The starting design is an antibody Fv directed at a DUF3303 domain-containing protein from Actinomycetes.

Target: MRVCLKVQIPVEAGNKAIMEGGMPKQLKSAMDELKPEAVYFFPQDGMRSMMFFFDLKNTASIPTLVEPLFEGLNAKVDITPAMNFDDLMSGMKTLQNHR

Starting design: VH: EVQLQESGPGLVKPGGSLSLSCAASGFTLSKHDMSWVRQTPERGLEWVAYIRKDGTTYYAPSTVKGRFTVSRDNAKNTLYLQMNSLTSEDTAVYYCAAELNPLISPFDYWGQGTLVTVSS VL: DIQMTQSPASLSASVGDRVTITCRASENIYIFLAWYQQKPGKSPKLLVYNAQLLHEGVPSRFSGSGSGTDFSLTISSLQPEDFATYYCQHDGYKSFTFGSGTKLEIK

All structures here are predicted, and the binding outcomes are computed from them rather than measured. Binder residues are marked VH or VL and numbered sequentially along each chain.

The Fv sits on a largely helical, lysine-rich patch. VH Asp33 and VH Glu99 form salt bridges with target Lys25, VL Asp91 with target Lys28, and VL Glu27 with target Lys35. Three aromatics, VL Tyr30, VL Phe32 and VL Tyr93, together cover target Lys28, Ser29, Met31 and Pro36.

## Variant 1

VH Glu99→Tyr/VL Tyr93→Asp replaces an acid paired with target Lys25 and a ring lying on target Lys28 and Ser29. Under these mutations, predicted affinity goes up, and the variant becomes the incumbent, the design on which further mutations are made.

VL Asp93 keeps both contacts and adds a hydrogen bond to target Ser29, despite the like charge of target Asp32 nearby. VH Tyr99 only grazes target Lys25. The new hydrogen bond may help, but this comparison cannot separate the two mutations.

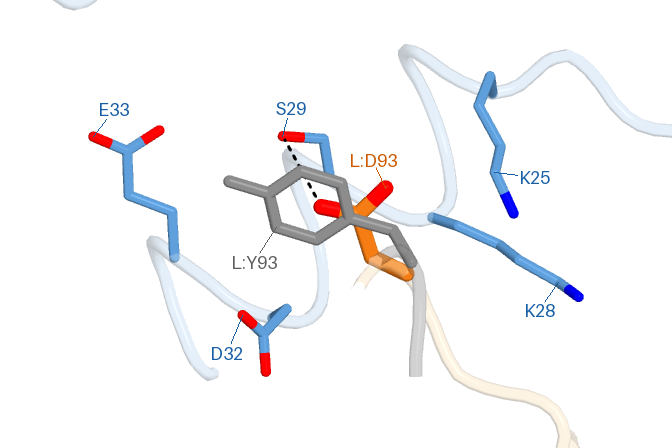
VL Tyr93→Asp, old side chain gray and new orange, with target Lys25, Lys28, Ser29, Asp32 and Glu33 in blue. In every panel, a dashed line is a polar contact in that particular model; the text follows the consensus of the predictions, so the two can differ.

## Variant 2

VL Asp91→Tyr changes a residue that holds target Lys28 by a salt bridge and a backbone hydrogen bond. The mutation is predicted to make the Fv a far looser binder than the incumbent. No reliable bound arrangement emerges, plausibly because the lysine loses its countercharge.

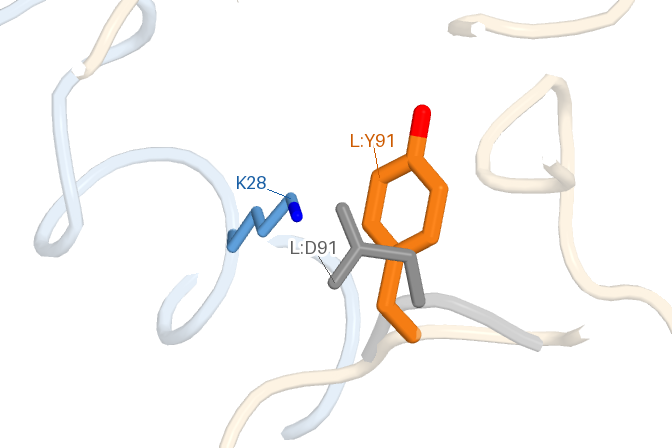
VL Asp91→Tyr, overlaid on the earlier pose, with target Lys28.

## Variant 3

VH Tyr50→Phe removes the hydroxyl from a residue that hydrogen-bonds to target Lys25. Against the target, this form is predicted to perform on a par with the incumbent, and it is not kept. The phenylalanine makes no lasting contact, so the hydrogen bond appears dispensable.

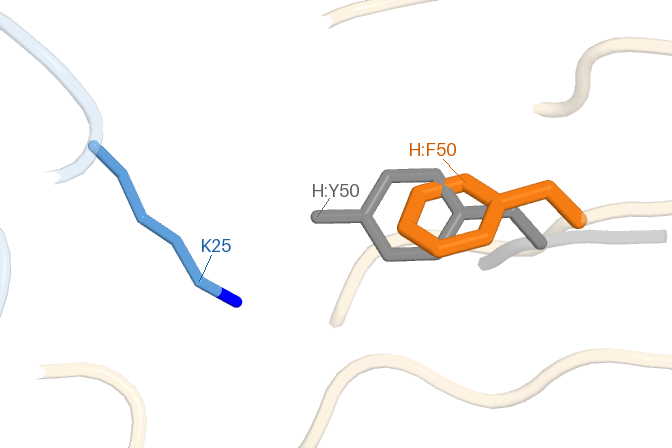
VH Tyr50→Phe with target Lys25.

## Variant 4

VL Tyr30→Val shrinks a residue that rests on target Met31, Lys35 and Pro36 and hydrogen-bonds to that proline's backbone. As modelled, this Fv binds far more loosely, and its placement becomes uncertain. Valine is probably too short to cover this surface, and it has no hydroxyl to offer.

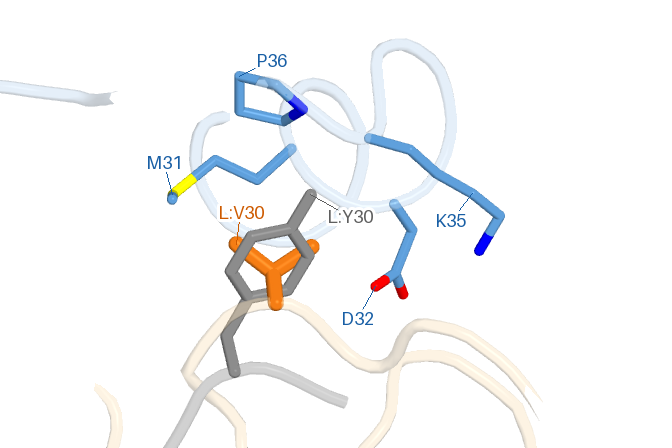
VL Tyr30→Val with target Met31, Asp32, Lys35 and Pro36.

## Variant 5

VH Ser105→Gly removes a side chain that hydrogen-bonds to target Lys28. Should it be adopted, the target is expected to be held about equally tightly, so the serine stays. Glycine just brushes target Lys25. The lost bond may matter little because VL Asp91 also serves target Lys28.

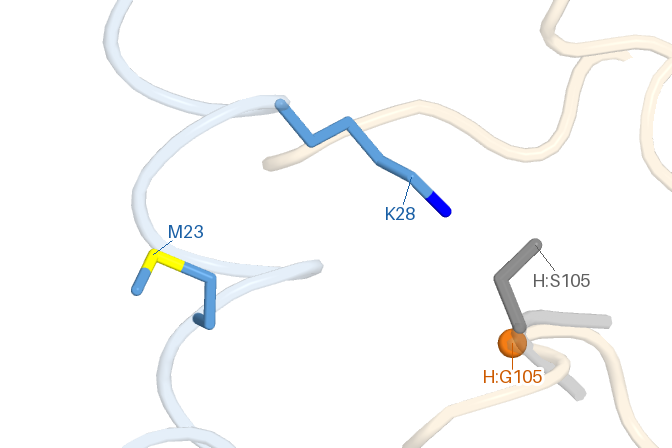
VH Ser105→Gly with target Met23 and Lys28.

## Variant 6

VH Pro106→Val alters a CDR-H3 residue with no consistent target contact. Its predicted binding is stronger than the incumbent's, and it takes over as incumbent.

The valine makes no consistent contact either, but its surroundings shift. VH Ser105 trades its hydrogen bond to target Lys28 for packing against target Pro24, and VL Asp93 gains a backbone hydrogen bond with target Lys25. Releasing proline's backbone constraint may let the loops settle better.

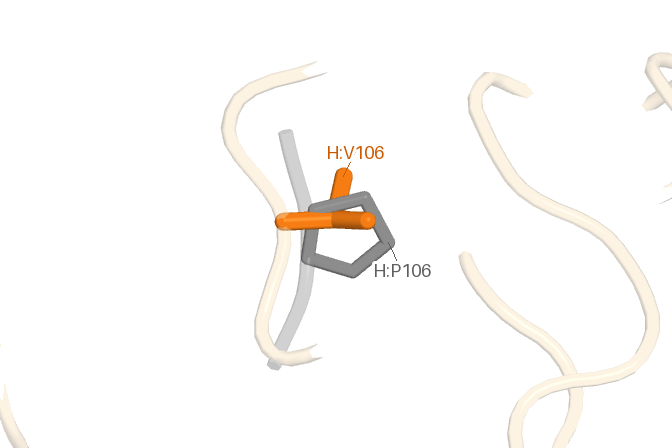
VH Pro106→Val, with no target residue close enough to draw.

## Variant 7

VL Asp93→Tyr restores the starting residue. By now the aspartate makes a salt bridge and a backbone hydrogen bond with target Lys25, hydrogen-bonds to target Ser29 and touches target Asp32. Under the reversion, predicted affinity drops sharply.

Tyrosine lies against target Lys28 and Ser29 without those polar bonds, and VH Asp33 pairs with target Lys25 instead. This single change suggests that VL Asp93 is valuable in its own right.

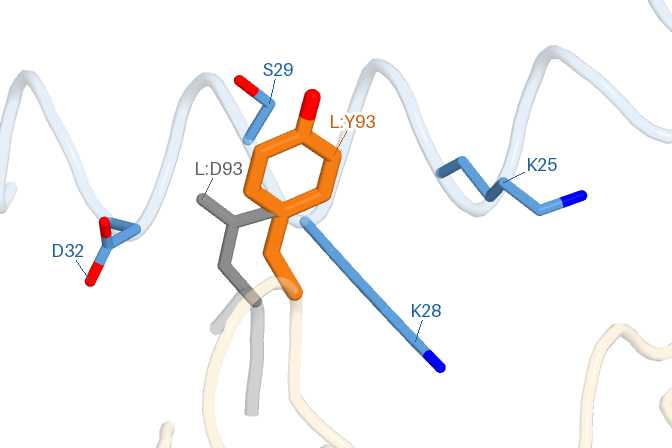
VL Asp93→Tyr with target Lys25, Lys28, Ser29 and Asp32.

## Variant 8

VH Pro102→Ala/VL Asp93→Tyr combines that reversion with replacing a proline that touches target Gly21. The pair is predicted to make a much looser binder than the incumbent. Alanine keeps the contact, while tyrosine again offers only packing, which is probably enough to explain the loss.

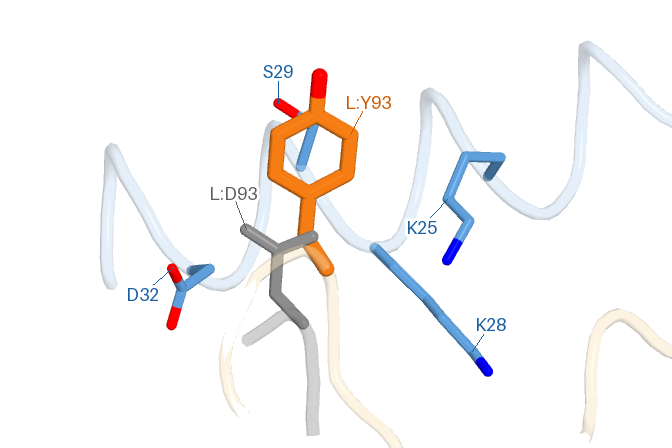
VL Asp93→Tyr beside target Lys25, Lys28, Ser29 and Asp32.

## Variant 9

VL Phe96→Pro changes a residue that hardly reaches target Lys25. This form performs far worse than the incumbent in prediction, with no dependable pose. So slight a contact does not explain the result; proline may distort CDR-L3, which carries VL Asp91 and VL Asp93.

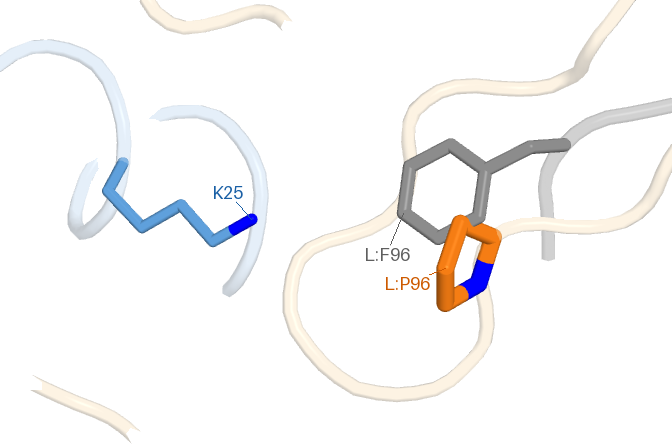
VL Phe96→Pro with target Lys25.

## Variant 10

VH Ser105→Phe/VL Phe96→Leu enlarges a serine lying against target Pro24 and Lys25, and trims the ring that skims the same lysine. The modelled Fv binds much more loosely.

VH Phe105 keeps the packing and adds a backbone hydrogen bond with target Lys28, while VL Leu96 has no stable contact. VH Tyr99, VH Pro102 and VL Asp93 each lose some packing. Either added bulk or weakened loop support could be responsible.

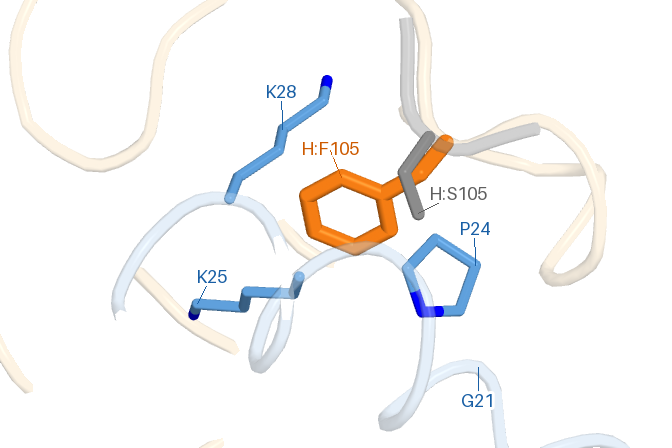
VH Ser105→Phe with target Gly21, Pro24, Lys25 and Lys28.

## Variant 11

VH Tyr50→Asn/VL Asp91→Gly changes a hydrogen-bond partner of target Lys25 and the salt-bridge partner of target Lys28. Should both be adopted, the target is expected to be held far more weakly. The complex cannot be modelled with confidence, and the lost ring and lost charge may both contribute.

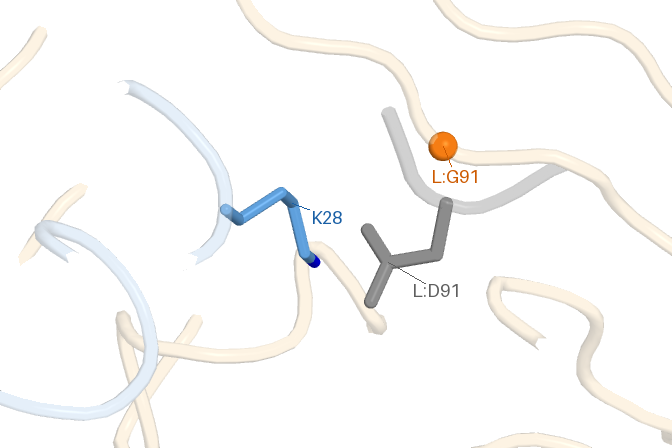
VL Asp91→Gly, overlaid on the earlier pose, with target Lys28.

## Variant 12

VH Tyr50→Thr/VL Asp93→Lys replaces two partners of target Lys25, one hydrogen-bonded and one salt-bridged. Computed binding is far weaker than the incumbent's, and no clear pose results. A positive charge probably repels the target's lysines, although its effect cannot be separated from losing the ring.

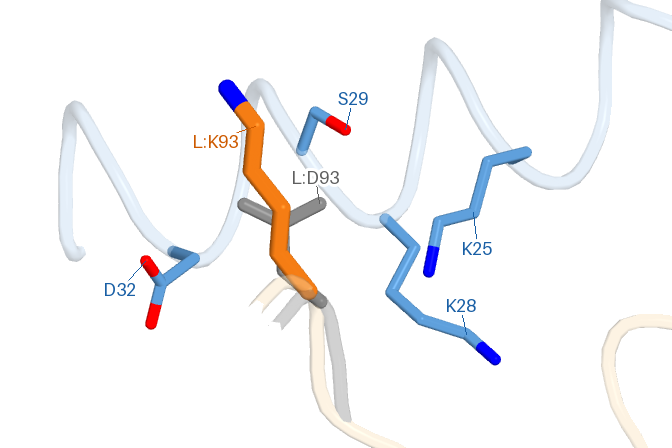
VL Asp93→Lys, overlaid on the earlier pose, with target Lys25, Lys28, Ser29 and Asp32.

## Variant 13

VL Asp91→Gly, now alone, removes the acid paired with target Lys28. Predicted affinity falls steeply, and the Fv finds no reliable placement. Since both tiny glycine and bulky tyrosine fare badly here, the missing charge is a likelier cause than size.

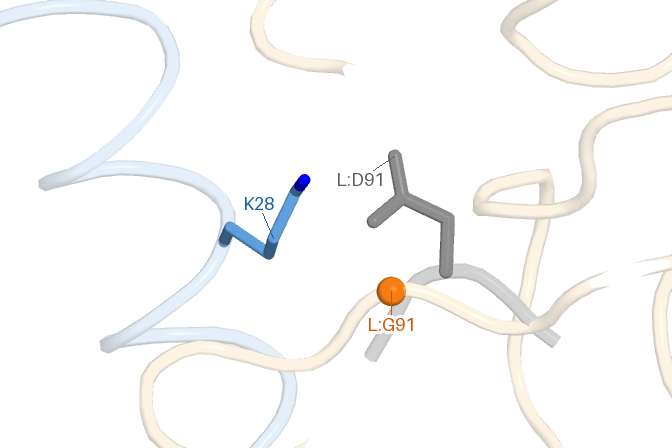
VL Asp91→Gly with target Lys28.

## Variant 14

VH Tyr50→Leu puts an aliphatic side chain in place of the tyrosine hydrogen-bonded to target Lys25. This is predicted to make a far looser binder.

Leucine has no persistent target contact, and target Lys25 also loses its bonds to VL Gly92 and VL Asp93. Because phenylalanine is tolerated in the earlier incumbent, the ring, more than the hydroxyl, seems to organize this lysine's site.

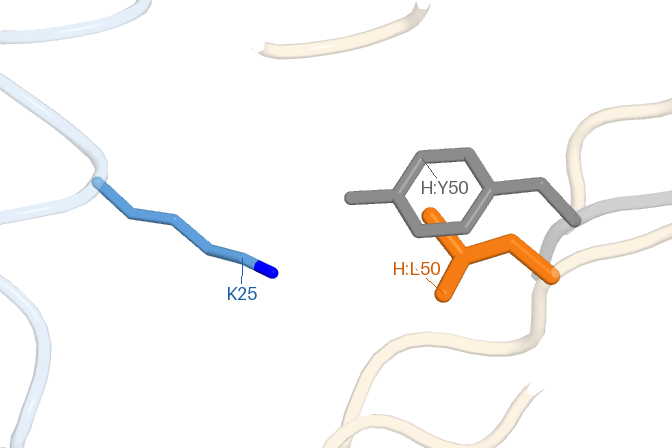
VH Tyr50→Leu with target Lys25.

## Variant 15

VL Asp93→Ile exchanges the acid bonded to target Lys25 and Ser29 for a branched hydrocarbon. This form is predicted to perform worse than the incumbent, though by less than the tyrosine form. Isoleucine lies against target Lys25, Lys28 and Ser29, but packing apparently cannot replace the polar bonds.

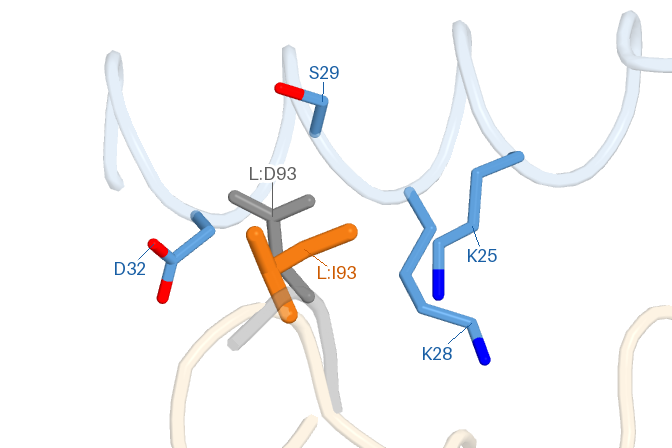
VL Asp93→Ile with target Lys25, Lys28, Ser29 and Asp32.

## Variant 16

VH Tyr99→Ile/VL Gly92→Arg changes a tyrosine that now rests on target Lys25 and hydrogen-bonds to target Lys28, and a glycine whose backbone bonds to target Lys25. The Fv is predicted to bind far more loosely, in no well-defined orientation. Arginine may crowd or repel the lysines, and isoleucine lacks the hydroxyl, but neither mutation is tested alone.

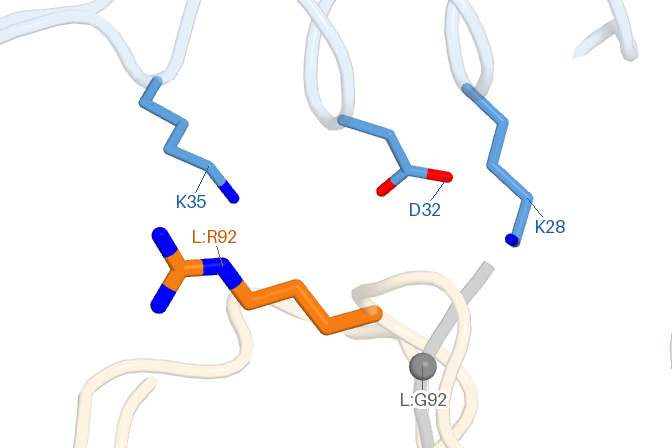
VL Gly92→Arg with target Lys28, Asp32 and Lys35.

## Variant 17

VL Asp91→Tyr again replaces the salt-bridge partner of target Lys28, this time with VH Val106 present. With it, the target is expected to be held far more weakly. The pose is again unresolved, suggesting that the altered CDR-H3 does not relieve the need for this acid.

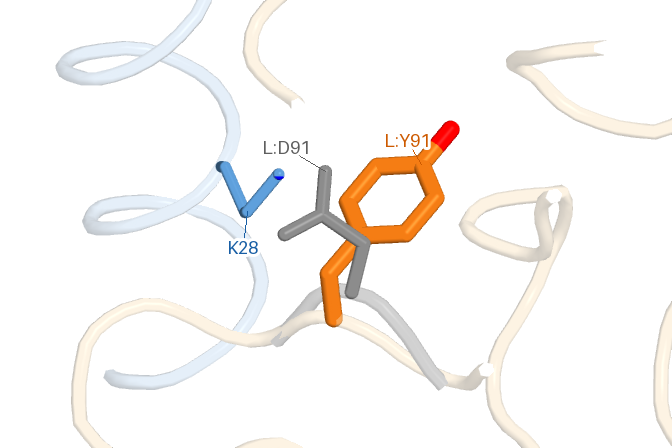
VL Asp91→Tyr, superimposed on the earlier pose, beside target Lys28.

## Variant 18

VL Tyr30→Asp/VL Gly92→Trp replaces the tyrosine that touches target Met31 and bonds to the target Pro36 backbone, along with the glycine bonded to target Lys25. Predicted binding is far weaker than the incumbent's, without a trustworthy pose. Lost aromatic packing and crowding in CDR-L3 are both plausible causes.

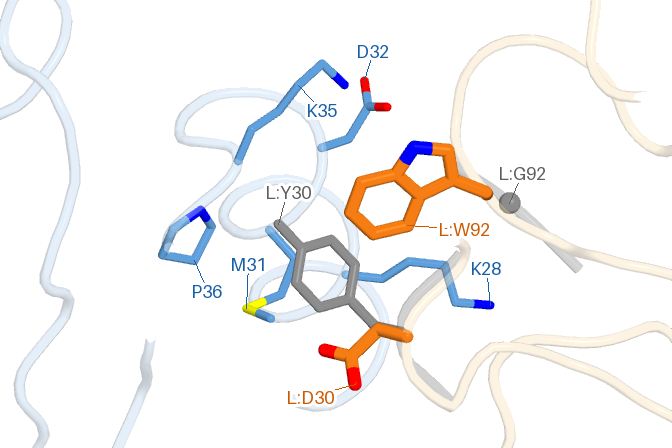
VL Tyr30→Asp/VL Gly92→Trp, overlaid on the earlier pose, with target Lys28, Met31, Asp32, Lys35 and Pro36.

## What this target wants

The best design is variant 6, carrying VH Glu99→Tyr/VH Pro106→Val/VL Tyr93→Asp. It is predicted to bind far better than the start, with moderate confidence in the modelled interface.

Final design: VH: EVQLQESGPGLVKPGGSLSLSCAASGFTLSKHDMSWVRQTPERGLEWVAYIRKDGTTYYAPSTVKGRFTVSRDNAKNTLYLQMNSLTSEDTAVYYCAAYLNPLISVFDYWGQGTLVTVSS VL: DIQMTQSPASLSASVGDRVTITCRASENIYIFLAWYQQKPGKSPKLLVYNAQLLHEGVPSRFSGSGSGTDFSLTISSLQPEDFATYYCQHDGDKSFTFGSGTKLEIK

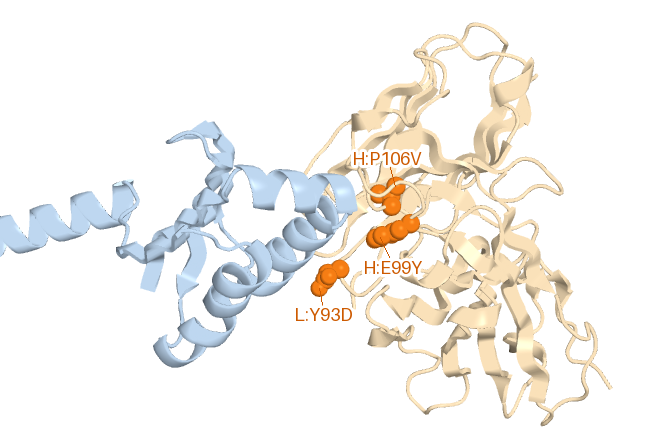
The whole final complex, target pale blue and binder pale orange, with side chains that differ from the start as orange spheres.

The predictions favor well-placed acids in CDR-L3: VL Asp91 for target Lys28, and VL Asp93 for target Lys25 and Ser29. Around them they favor aromatics, with VL Tyr30 against target Met31 and Pro36, and tyrosine or phenylalanine at VH position 50. VL Phe32 and VH Tyr99 also line the lysines, though their separate contributions are untested. Just off the interface, valine is preferred to proline at VH position 106.

The predictions argue against removing either acid, replacing VL Tyr30 or VH Tyr50 with smaller nonaromatic residues, or putting proline at VL position 96. More tentatively, since the evidence comes from paired mutations, they disfavor positive charge in CDR-L3 and bulk in place of VL Gly92 or VH Ser105.